A lone phenylalanine, sharing a helix with two histidines, is the most distinctive residue of this site on Streptococcus N-acetylglucosamine-1-phosphate uridyltransferase / glucosamine-1-phosphate N-acetyltransferase. The site also includes a largely hydrophobic strand and neighboring loops and helices.

The target sequence is: MSNYAIILAAGKGTRMKSDLPKVLHKVAGISMLEHVFRSVGAIQPEKTVTVVGHKAELVEEVLAGQTEFVTQSEQLGTGHAVMMTEPILEGLSGHTLVIAGDTPLITGESLKNLIDFHINHKKCGYYLDC

The starting design, an 87-residue minibinder, is: QRNIIRAGSDGGAMSKTGKKALLILALEPGLPPIQVEMDVDESMSVEEIIKKIEKEIEKNFKKSLSKKQYKKALKIAKKMIREYFNQ

Modelled complex:
Amino acid sequence: MSNYAIILAAGKGTRMKSDLPKVLHKVAGISMLEHVFRSVGAIQPEKTVTVVGHKAELVEEVLAGQTEFVTQSEQLGTGHAVMMTEPILEGLSGHTLVIAGDTPLITGESLKNLIDFHINHKKCGYYLDC
Amino acid sequence: QRNIIRAGSDGGAMSKTGKKALLILALEPGLPPIQVEMDVDESMSVEEIIKKIEKEIEKNFKKSLSKKQYKKALKIAKKMIREYFNQ
């Protein structure tokens, strides 16, 4: 079973007066984005795609060489951000995790549990409708 | 075919498959995220799902959480359910 990850990092963040995107603000010595990327590692994704937009080059510097990037030039929501990844993820089978880059408290264990929950309950009804 | 699992709105994450849902609520640094499983019927309204998750959180976590943590868990859970099931 292949896992894929989409990290949403295109926005400014709410109520920010700084030019620094919210995902680049630090918690415990590293950016929120770096916390999220580390947690995503728990699901061992075959591909990770980071969706950038506001201050894209600053966001790209933080994860350079560790993830693929796509640009969402307008803030048109999560569905649109996921669509921007289609050149990379279209046609791949497996499970895709979509996670916001500003959620540093979500643990890798929690993400693994979400994927395991999804997989285990989809197998119900292989021989019977569930 | 896309199997999309969403995580990471305001400290919460959620997955639903078939008649079951799992919510993960990360309330504060240093506290392990809490996990809430519940059965969800296709006929249930968003309000009915919210009432059900509130009862599950009360039943399983009210005594182990501070008053502030408990209120935060309810707030995050309700927001996630509205975002997940709203059109």
């Amino acid at each position: 079973m292949s896992n894929y990850a989409i990290i949403l990092a295109a926005g400014k963040g709410t109520r920010m007066k700084s030019d620094l995107p919210k995902v680049l603000h630090k918690v415990a010595g590293i950016s929120m984005l770096e916390h999220v990327f580390r947690s995503v590692g728990a699901i061992q994704p075959e591909k990770t795609v980071t969706v950038v937009g506001h201050k894209a080059e600053l966001v790209e510097e933080v994860l350079a060489g560790q993830t693929e990037f796509v640009t969402q030039s307008e803030q048109l929501g999560t569905g649109h951000a996921v669509m921007m990844t289609e050149p990379i993820l279209e046609g791949l089978s497996g499970h895709t995790l979509v996670i916001a880059g500003d959620t540093p408290l979500i643990t890798g264990e929690s993400l693994k549990n979400l994927i395991d929950f999804h997989i285990n309950h989809k197998k119900c009804g292989y021989y019977l409708d569930c | 075919q896309r199997n999309i699992i969403r995580a990471g709105s305001d400290g919460g994450a959620m997955s639903k498959t078939g008649k079951k849902a799992l919510l993960i609520l990360a309330l504060e640094p240093g506290l392990p995220p809490i996990q809430v499983e519940m059965d969800v019927d296709e006929s249930m309204s968003v309000e009915e799902i919210i009432k059900k998750i509130e009862k599950e959180i009360e039943k399983n976590f009210k005594k182990s959480l501070s008053k502030k943590q408990y209120k935060k868990a309810l707030k995050i859970a309700k927001k996630m359910i509205r975002e997940y099931f709203n059109q």

Every structure and outcome here is a computed prediction, with no experiment to confirm it. Each mutant is built on and compared with the baseline, the best design so far. All mutations are in the binder.

What happens when Arg6, on the first strand, goes to Phe and Met80, on the second helix, goes to Glu? Neither has assignable contacts, because the starting design cannot be placed reliably on the target.

The mutant ranks about the same and is not kept. It still has no dependable placement, so there are no contacts to interpret.

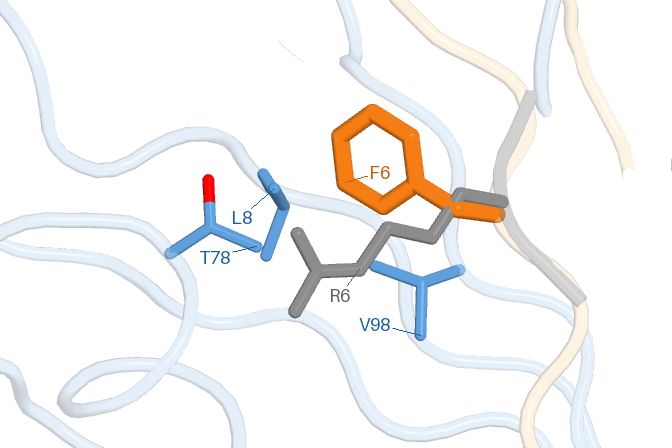
Arg6 to Phe, with the old side chain in gray, the new one in orange, and target Leu8, Thr78 and Val98 in blue. Each close-up shows one of several predicted models, with close polar atoms joined by dashes; a bond that most other predictions lack is treated as absent in the text.

How does the same unplaced design respond to Gly8 to Asn, on the first strand?

It ranks far higher and becomes the baseline. The binder now settles on the target, with the backbone of Asn8 hydrogen-bonded to target Thr103. Asparagine is less flexible than glycine and may steady the strand in a shape suited to that bond.

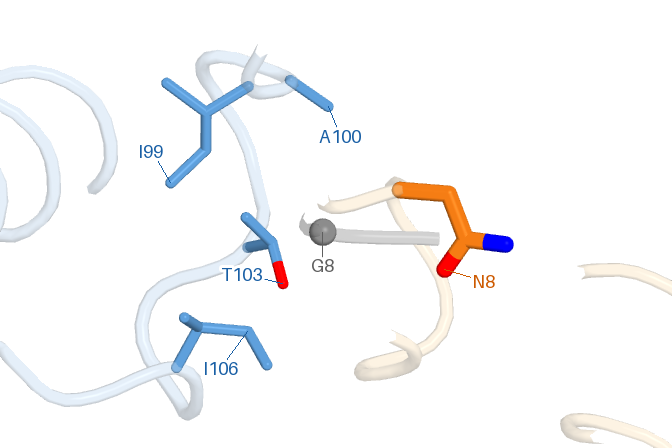
Gly8 to Asn, beside target Ile99, Ala100, Thr103 and Ile106.

What comes of Ile4 to Trp with Arg6 to Trp? On the first strand, Ile4 rests against target Thr96, while Arg6 grazes target Thr78 and Val98.

The modelled interaction gets much stronger, and both mutations are carried forward. Trp4 covers target Val82, Thr96 and Val98, and Trp6 meets target Leu8, Thr78, Val98 and Ile99, although binder Arg2 and Ala7 lose some packing. Broad indole rings probably suit this mostly nonpolar surface, but neither can be credited alone.

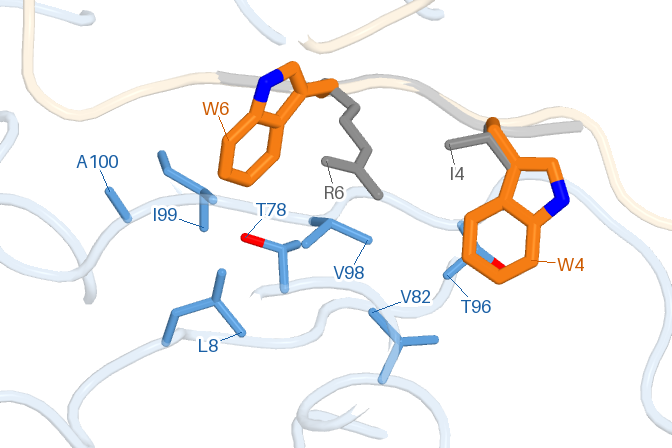
Ile4 to Trp and Arg6 to Trp, with target residues including Thr78, Val82, Thr96 and Val98.

What does Asn8 to His do, given the bond from the Asn8 backbone to target Thr103?

The mutation is computed to be highly unfavorable, and the binder loses its defined placement. Histidine offers the same backbone groups, so its bulkier ring may fit poorly here.

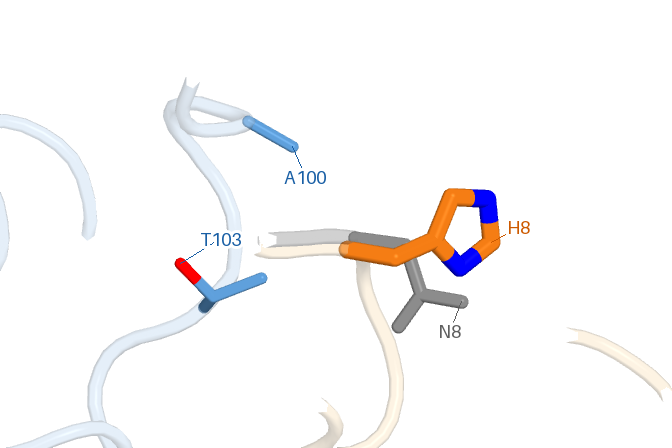
Asn8 to His, near target Ala100 and Thr103.

How do Met14 to Trp and Gly18 to Tyr fare? Met14, on the second strand, brushes target Leu114, and Gly18, in a loop, has no consistent target contact.

This mutant ranks far lower. Neither ring adds packing, and binder Thr17 loses target Phe117. The added bulk, or the loss of a flexible loop glycine, may distort this stretch.

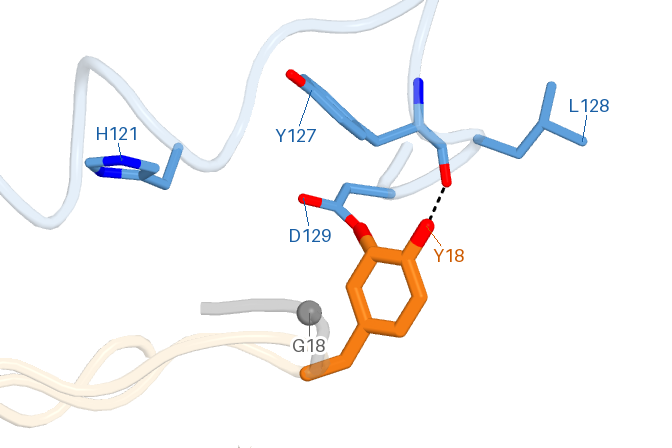
Gly18 to Tyr, with target His121, Tyr127, Leu128 and Asp129.

What about Lys16 to Ile with Ile53 to Ala? Lys16, on the second strand, just reaches target His118, while Ile53, on the first helix, makes no lasting target contact.

The modelled interaction gets stronger, and this becomes the baseline. Contacts at both positions are unchanged, though binder Trp6 now also packs against target Val82. A subtle repositioning is possible, but the contacts do not reveal which mutation helps.

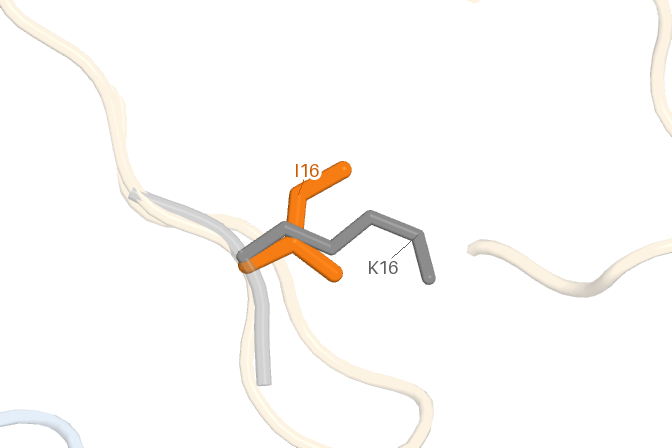
Lys16 to Ile, with no target residue close enough to draw.

What follows from Ile5 to Val and Glu28 to Leu? Ile5 pairs its backbone with target Thr96 and Val98 and nestles against target Leu97, Leu114 and Ile115. Glu28, in a loop, skims target Leu105.

The pair is computed to be very unfavorable. Both positions keep their partners, but the binder's N-terminal hydrogen bonds disappear: Gln1 to target Gly94, and Arg2 to target Leu89 and Leu92. The shorter valine may shift the strand, though Leu28 could also be responsible.

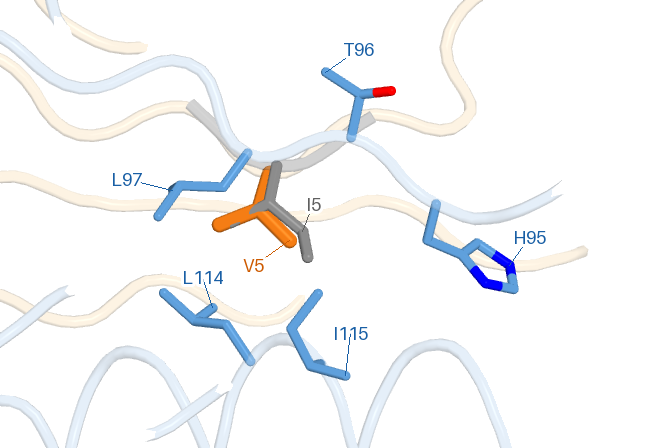
Ile5 to Val, among target His95, Thr96, Leu97, Leu114 and Ile115.

Where does Ile5 to Ala lead when paired with Gln35 to Phe? Ile5 occupies that same hydrophobic cluster, and Gln35, on the fourth strand, lightly touches target Asn113.

The mutant ranks lower. Ala5 keeps the backbone pairing but no longer reaches target Ile115, and binder Thr17 loses target His121. Phe35 packs against target Asn113, and binder Ser15 and Gln87 gain contacts. These gains probably fail to offset the space alanine leaves empty.

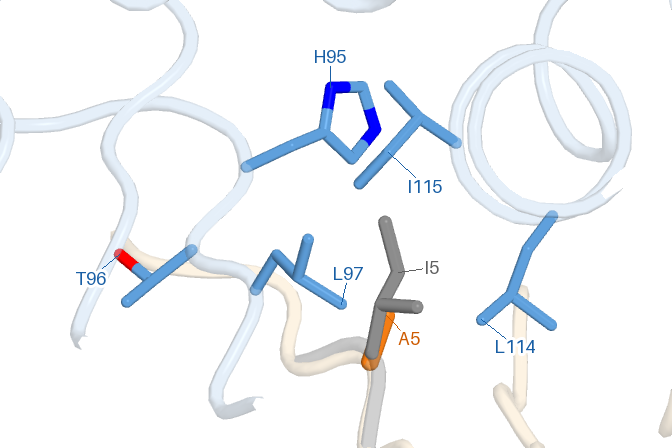
Ile5 to Ala, with target residues including Leu97, Leu114 and Ile115.

With the tryptophans in place, what is the effect of Asn8 to Gly, at the position whose backbone bonds to target Thr103?

The modelled interaction gets much weaker. Gly8 only grazes target Ala100 and Thr103, and the N-terminal hydrogen bonds vanish, although the backbone of binder Gly11 picks up target Thr103. This reversal isolates the value of Asn8 and fits the idea that glycine leaves the strand too loose.

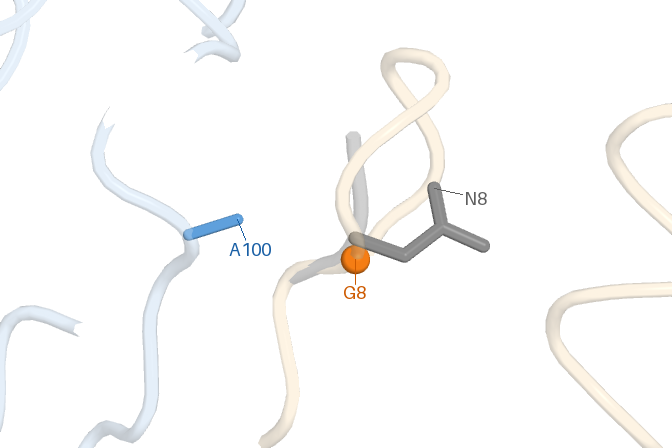
Asn8 to Gly, beside target Ala100.

How does the design take Leu22 to Gln with Gln87 to Pro? Leu22, on the third strand, lies against target Leu114 and Phe117, while the terminal Gln87 brushes target Thr78 and Gly79.

It ranks far lower. Both positions retain their neighbors, but binder Gln1 loses its bond to target Gly94. A polar amide is probably a poor match for the greasy helix face, though proline may contribute.

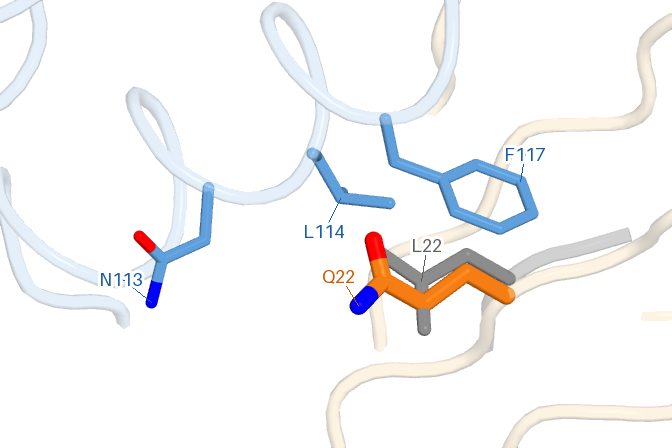
Leu22 to Gln, facing target Asn113, Leu114 and Phe117.

What results from Ile5 to Leu with Met14 to Asn? Ile5 sits against target Leu97, Leu114 and Ile115, and Met14 has only a glancing contact with that Leu114.

The combination is computed to be strongly unfavorable, and the binder sits differently. Leu5 keeps the backbone pairing but trades target Leu97 for His95 and His118, while Asn14 has no stable target contact. Leucine's different branching may redirect the packing, but its effect is not isolated.

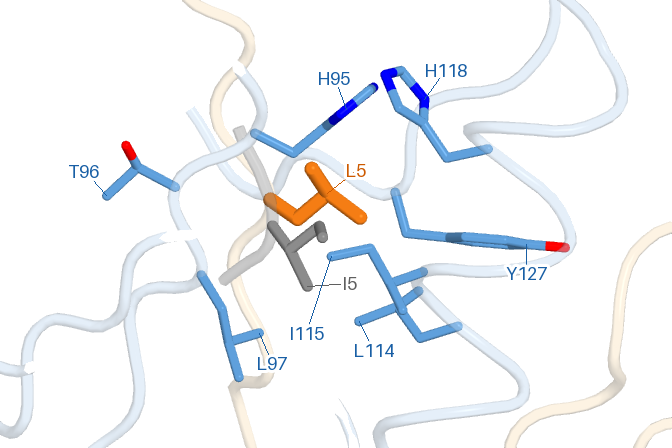
Ile5 to Leu, with target residues including His95, Leu97, Leu114, Ile115 and His118.

What do Trp4 to Phe and Leu22 to Trp bring? Trp4 spans target Val82, Thr96 and Val98, and Leu22 contacts target Leu114 and Phe117.

The modelled interaction gets far weaker. Phe4 retains only target Val98, Trp22 finds no new partner, and the N-terminal hydrogen bonds are lost. The smaller ring likely covers too little surface, while the larger may crowd the target helix.

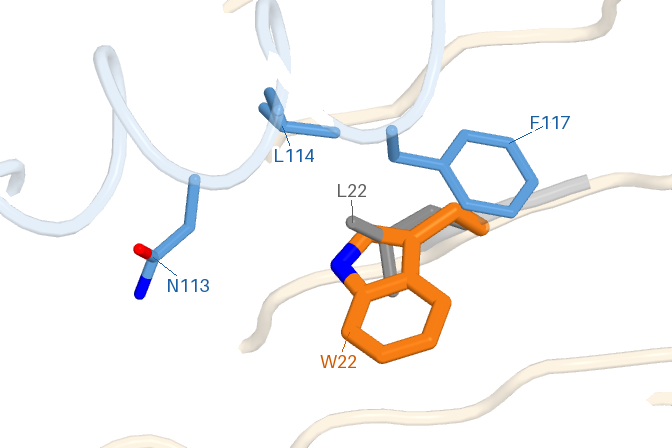
Leu22 to Trp, against target Asn113, Leu114 and Phe117.

How does Gly11 to Tyr with Leu22 to Lys compare? Gly11, on the second strand, skims target Thr103 and Ile106, while Leu22 leans on target Leu114 and Phe117.

The mutant ranks much lower and can no longer be placed reliably. A charge against hydrophobic residues, or a large ring where there was no side chain, could each account for that.

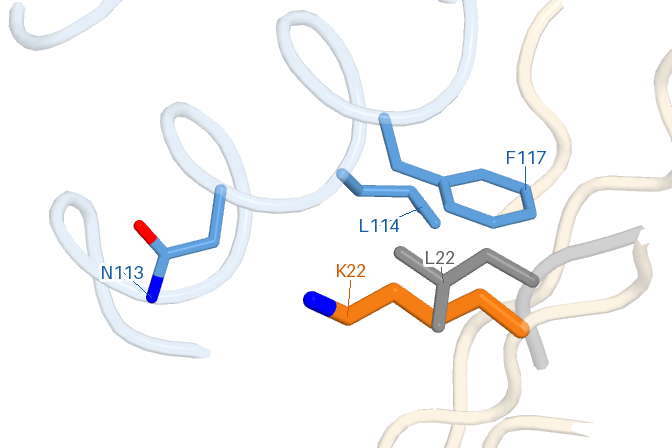
Leu22 to Lys, near target Asn113, Leu114 and Phe117.

What if Ile5 to Ala comes with Leu22 to Phe? Both original residues touch target Leu114, with Ile5 also reaching target Leu97 and Ile115, and Leu22 target Phe117.

This pairing is computed to be unfavorable. Phe22 adds target Asn113, but Ala5 again gives up target Ile115, and the N-terminal hydrogen bonds go. Both alanine mutants fall behind, which suggests an underfilled cluster, although neither tests alanine alone.

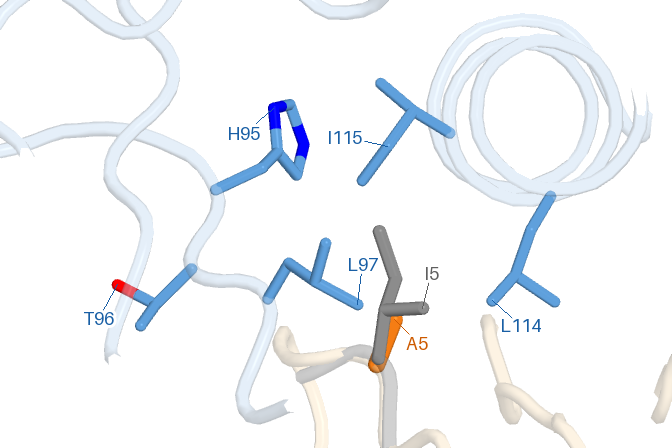
Ile5 to Ala, beside target His95, Thr96, Leu97, Leu114 and Ile115.

What happens with two loop mutations, Ser9 to Glu and Glu28 to Asp? Ser9 hydrogen-bonds to target Asp102, and Glu28 just meets target Leu105.

The modelled interaction gets much weaker, leaving no well-defined arrangement. The likeliest cause is that glutamate replaces a hydrogen-bond donor with a negative charge beside the target's aspartate, though Asp28 may play a part.

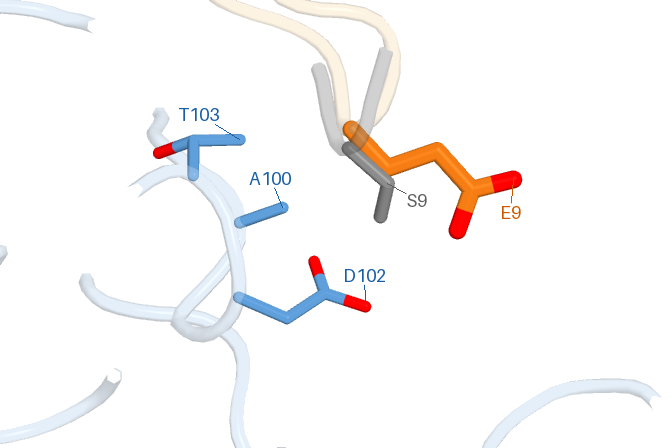
Serine at position 9 changed to glutamate (Ser9 to Glu), with target Ala100, Asp102 and Thr103.

Where do Leu22 to Val and Gln87 to Asn land? Leu22 presses on target Leu114 and Phe117, and Gln87 grazes target Thr78 and Gly79.

They rank far lower. Val22 keeps both partners and Asn87 packs against target Thr78, but binder Gln1, Trp6 and Glu37 lose target Gly94, Val82 and Phe117, respectively. Valine's shorter reach may alter how the binder's strands sit on the target.

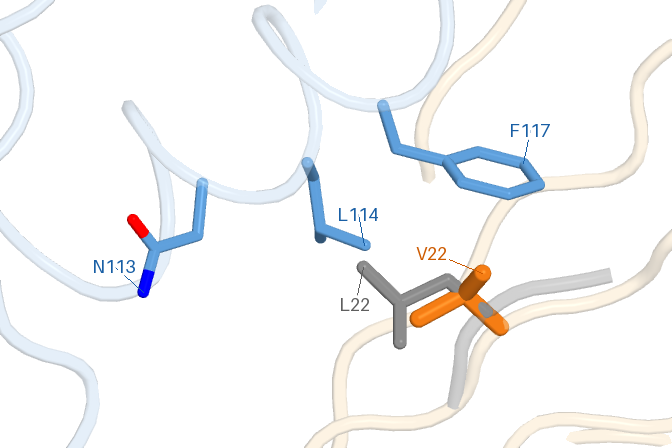
Leu22 to Val, alongside target Asn113, Leu114 and Phe117.

What does Met14 to His do on its own, given that Met14 only brushes target Leu114?

It is computed to be highly unfavorable, and the binder's position becomes uncertain. So slight a contact does not explain this. Since the Trp14 and Asn14 mutants also fall far behind, flexible, nonpolar methionine may support the binder's own fold.

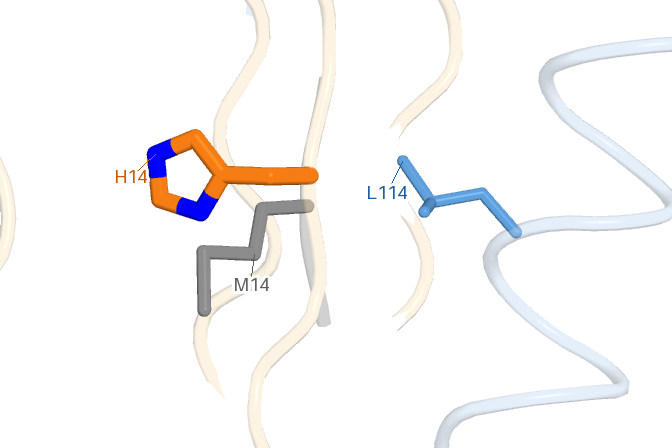
Met14 to His, next to target Leu114.

How do Trp4 to Thr and Trp6 to Gln turn out? Both rings lie on target Val82 and Val98, with Trp4 also on target Thr96 and Trp6 on target Thr78.

The modelled interaction gets far weaker. Thr4 merely skims target Thr96, Val98 and His118, Gln6 hardly reaches that Val98, and the N-terminal hydrogen bonds are gone. Smaller polar side chains presumably leave the nonpolar patch uncovered.

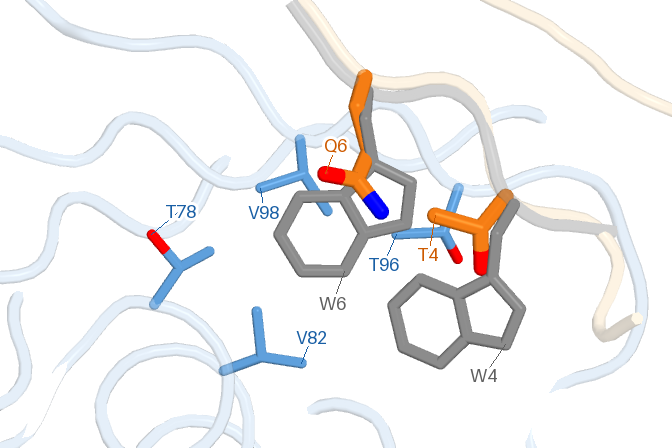
Trp4 to Thr and Trp6 to Gln, over target Thr78, Val82, Thr96 and Val98.

What is the effect of Thr17 to Asn with Glu37 to Met? Thr17, on the second strand, contacts target Phe117, His118 and His121, and Glu37, on the fourth, rests on the same phenylalanine.

The mutant ranks about level, so the baseline stays. Both positions keep their packing, Asn17 adds hydrogen bonds to the backbone of target Phe117 and His121, and binder Ile5 and Trp6 gain contacts. The N-terminal hydrogen bonds are lost, so either gains and losses cancel or those bonds matter little.

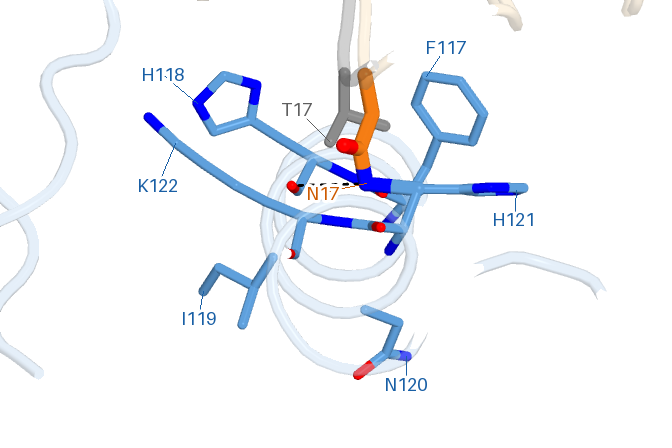
Thr17 to Asn, with target residues including Phe117, His118 and His121.

The best design overall carries Ile4 to Trp, Arg6 to Trp, Gly8 to Asn, Lys16 to Ile and Ile53 to Ala. It ranks far higher than the start and has a confidently predicted interface.

Its sequence is: QRNWIWANSDGGAMSITGKKALLILALEPGLPPIQVEMDVDESMSVEEIIKKAEKEIEKNFKKSLSKKQYKKALKIAKKMIREYFNQ

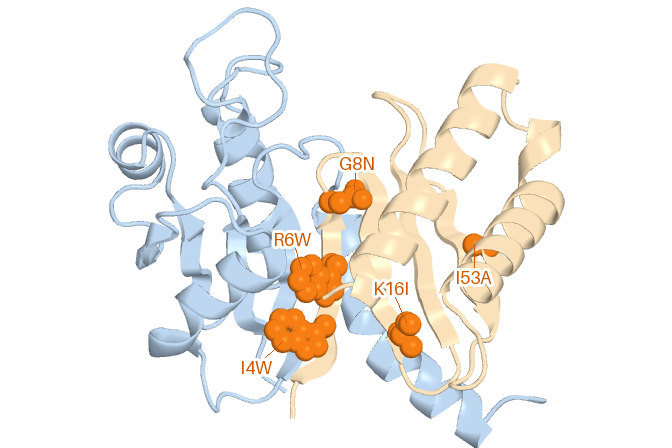
The whole final complex, with the target in pale blue, the binder in pale orange and the side chains that differ from the start as orange spheres.

The predictions favor a binder whose first strand pairs, backbone to backbone, with the target from Gly94 to Ala100. On that strand they favor tryptophans at positions 4 and 6 over target Val82 and Val98, and isoleucine at 5 against target Leu97, Leu114 and Ile115. Asparagine at 8, by target Thr103, is the best-isolated gain, and a small hydrogen-bond donor at 9 appears to suit target Asp102.

Toward the target helix bearing Leu114 and Phe117, they favor leucine at binder position 22 and methionine at 14, while 17 and 37 tolerate some change. Ile16 and Ala53 help as a pair, for unclear reasons.

The predictions argue directly against glycine or histidine at 8 and histidine at 14. Less certainly, because the mutations come in pairs, they argue against smaller residues at 4 and 6, a shortened or rebranched side chain at 5, an acid at 9, and polar, charged or resized replacements at 22.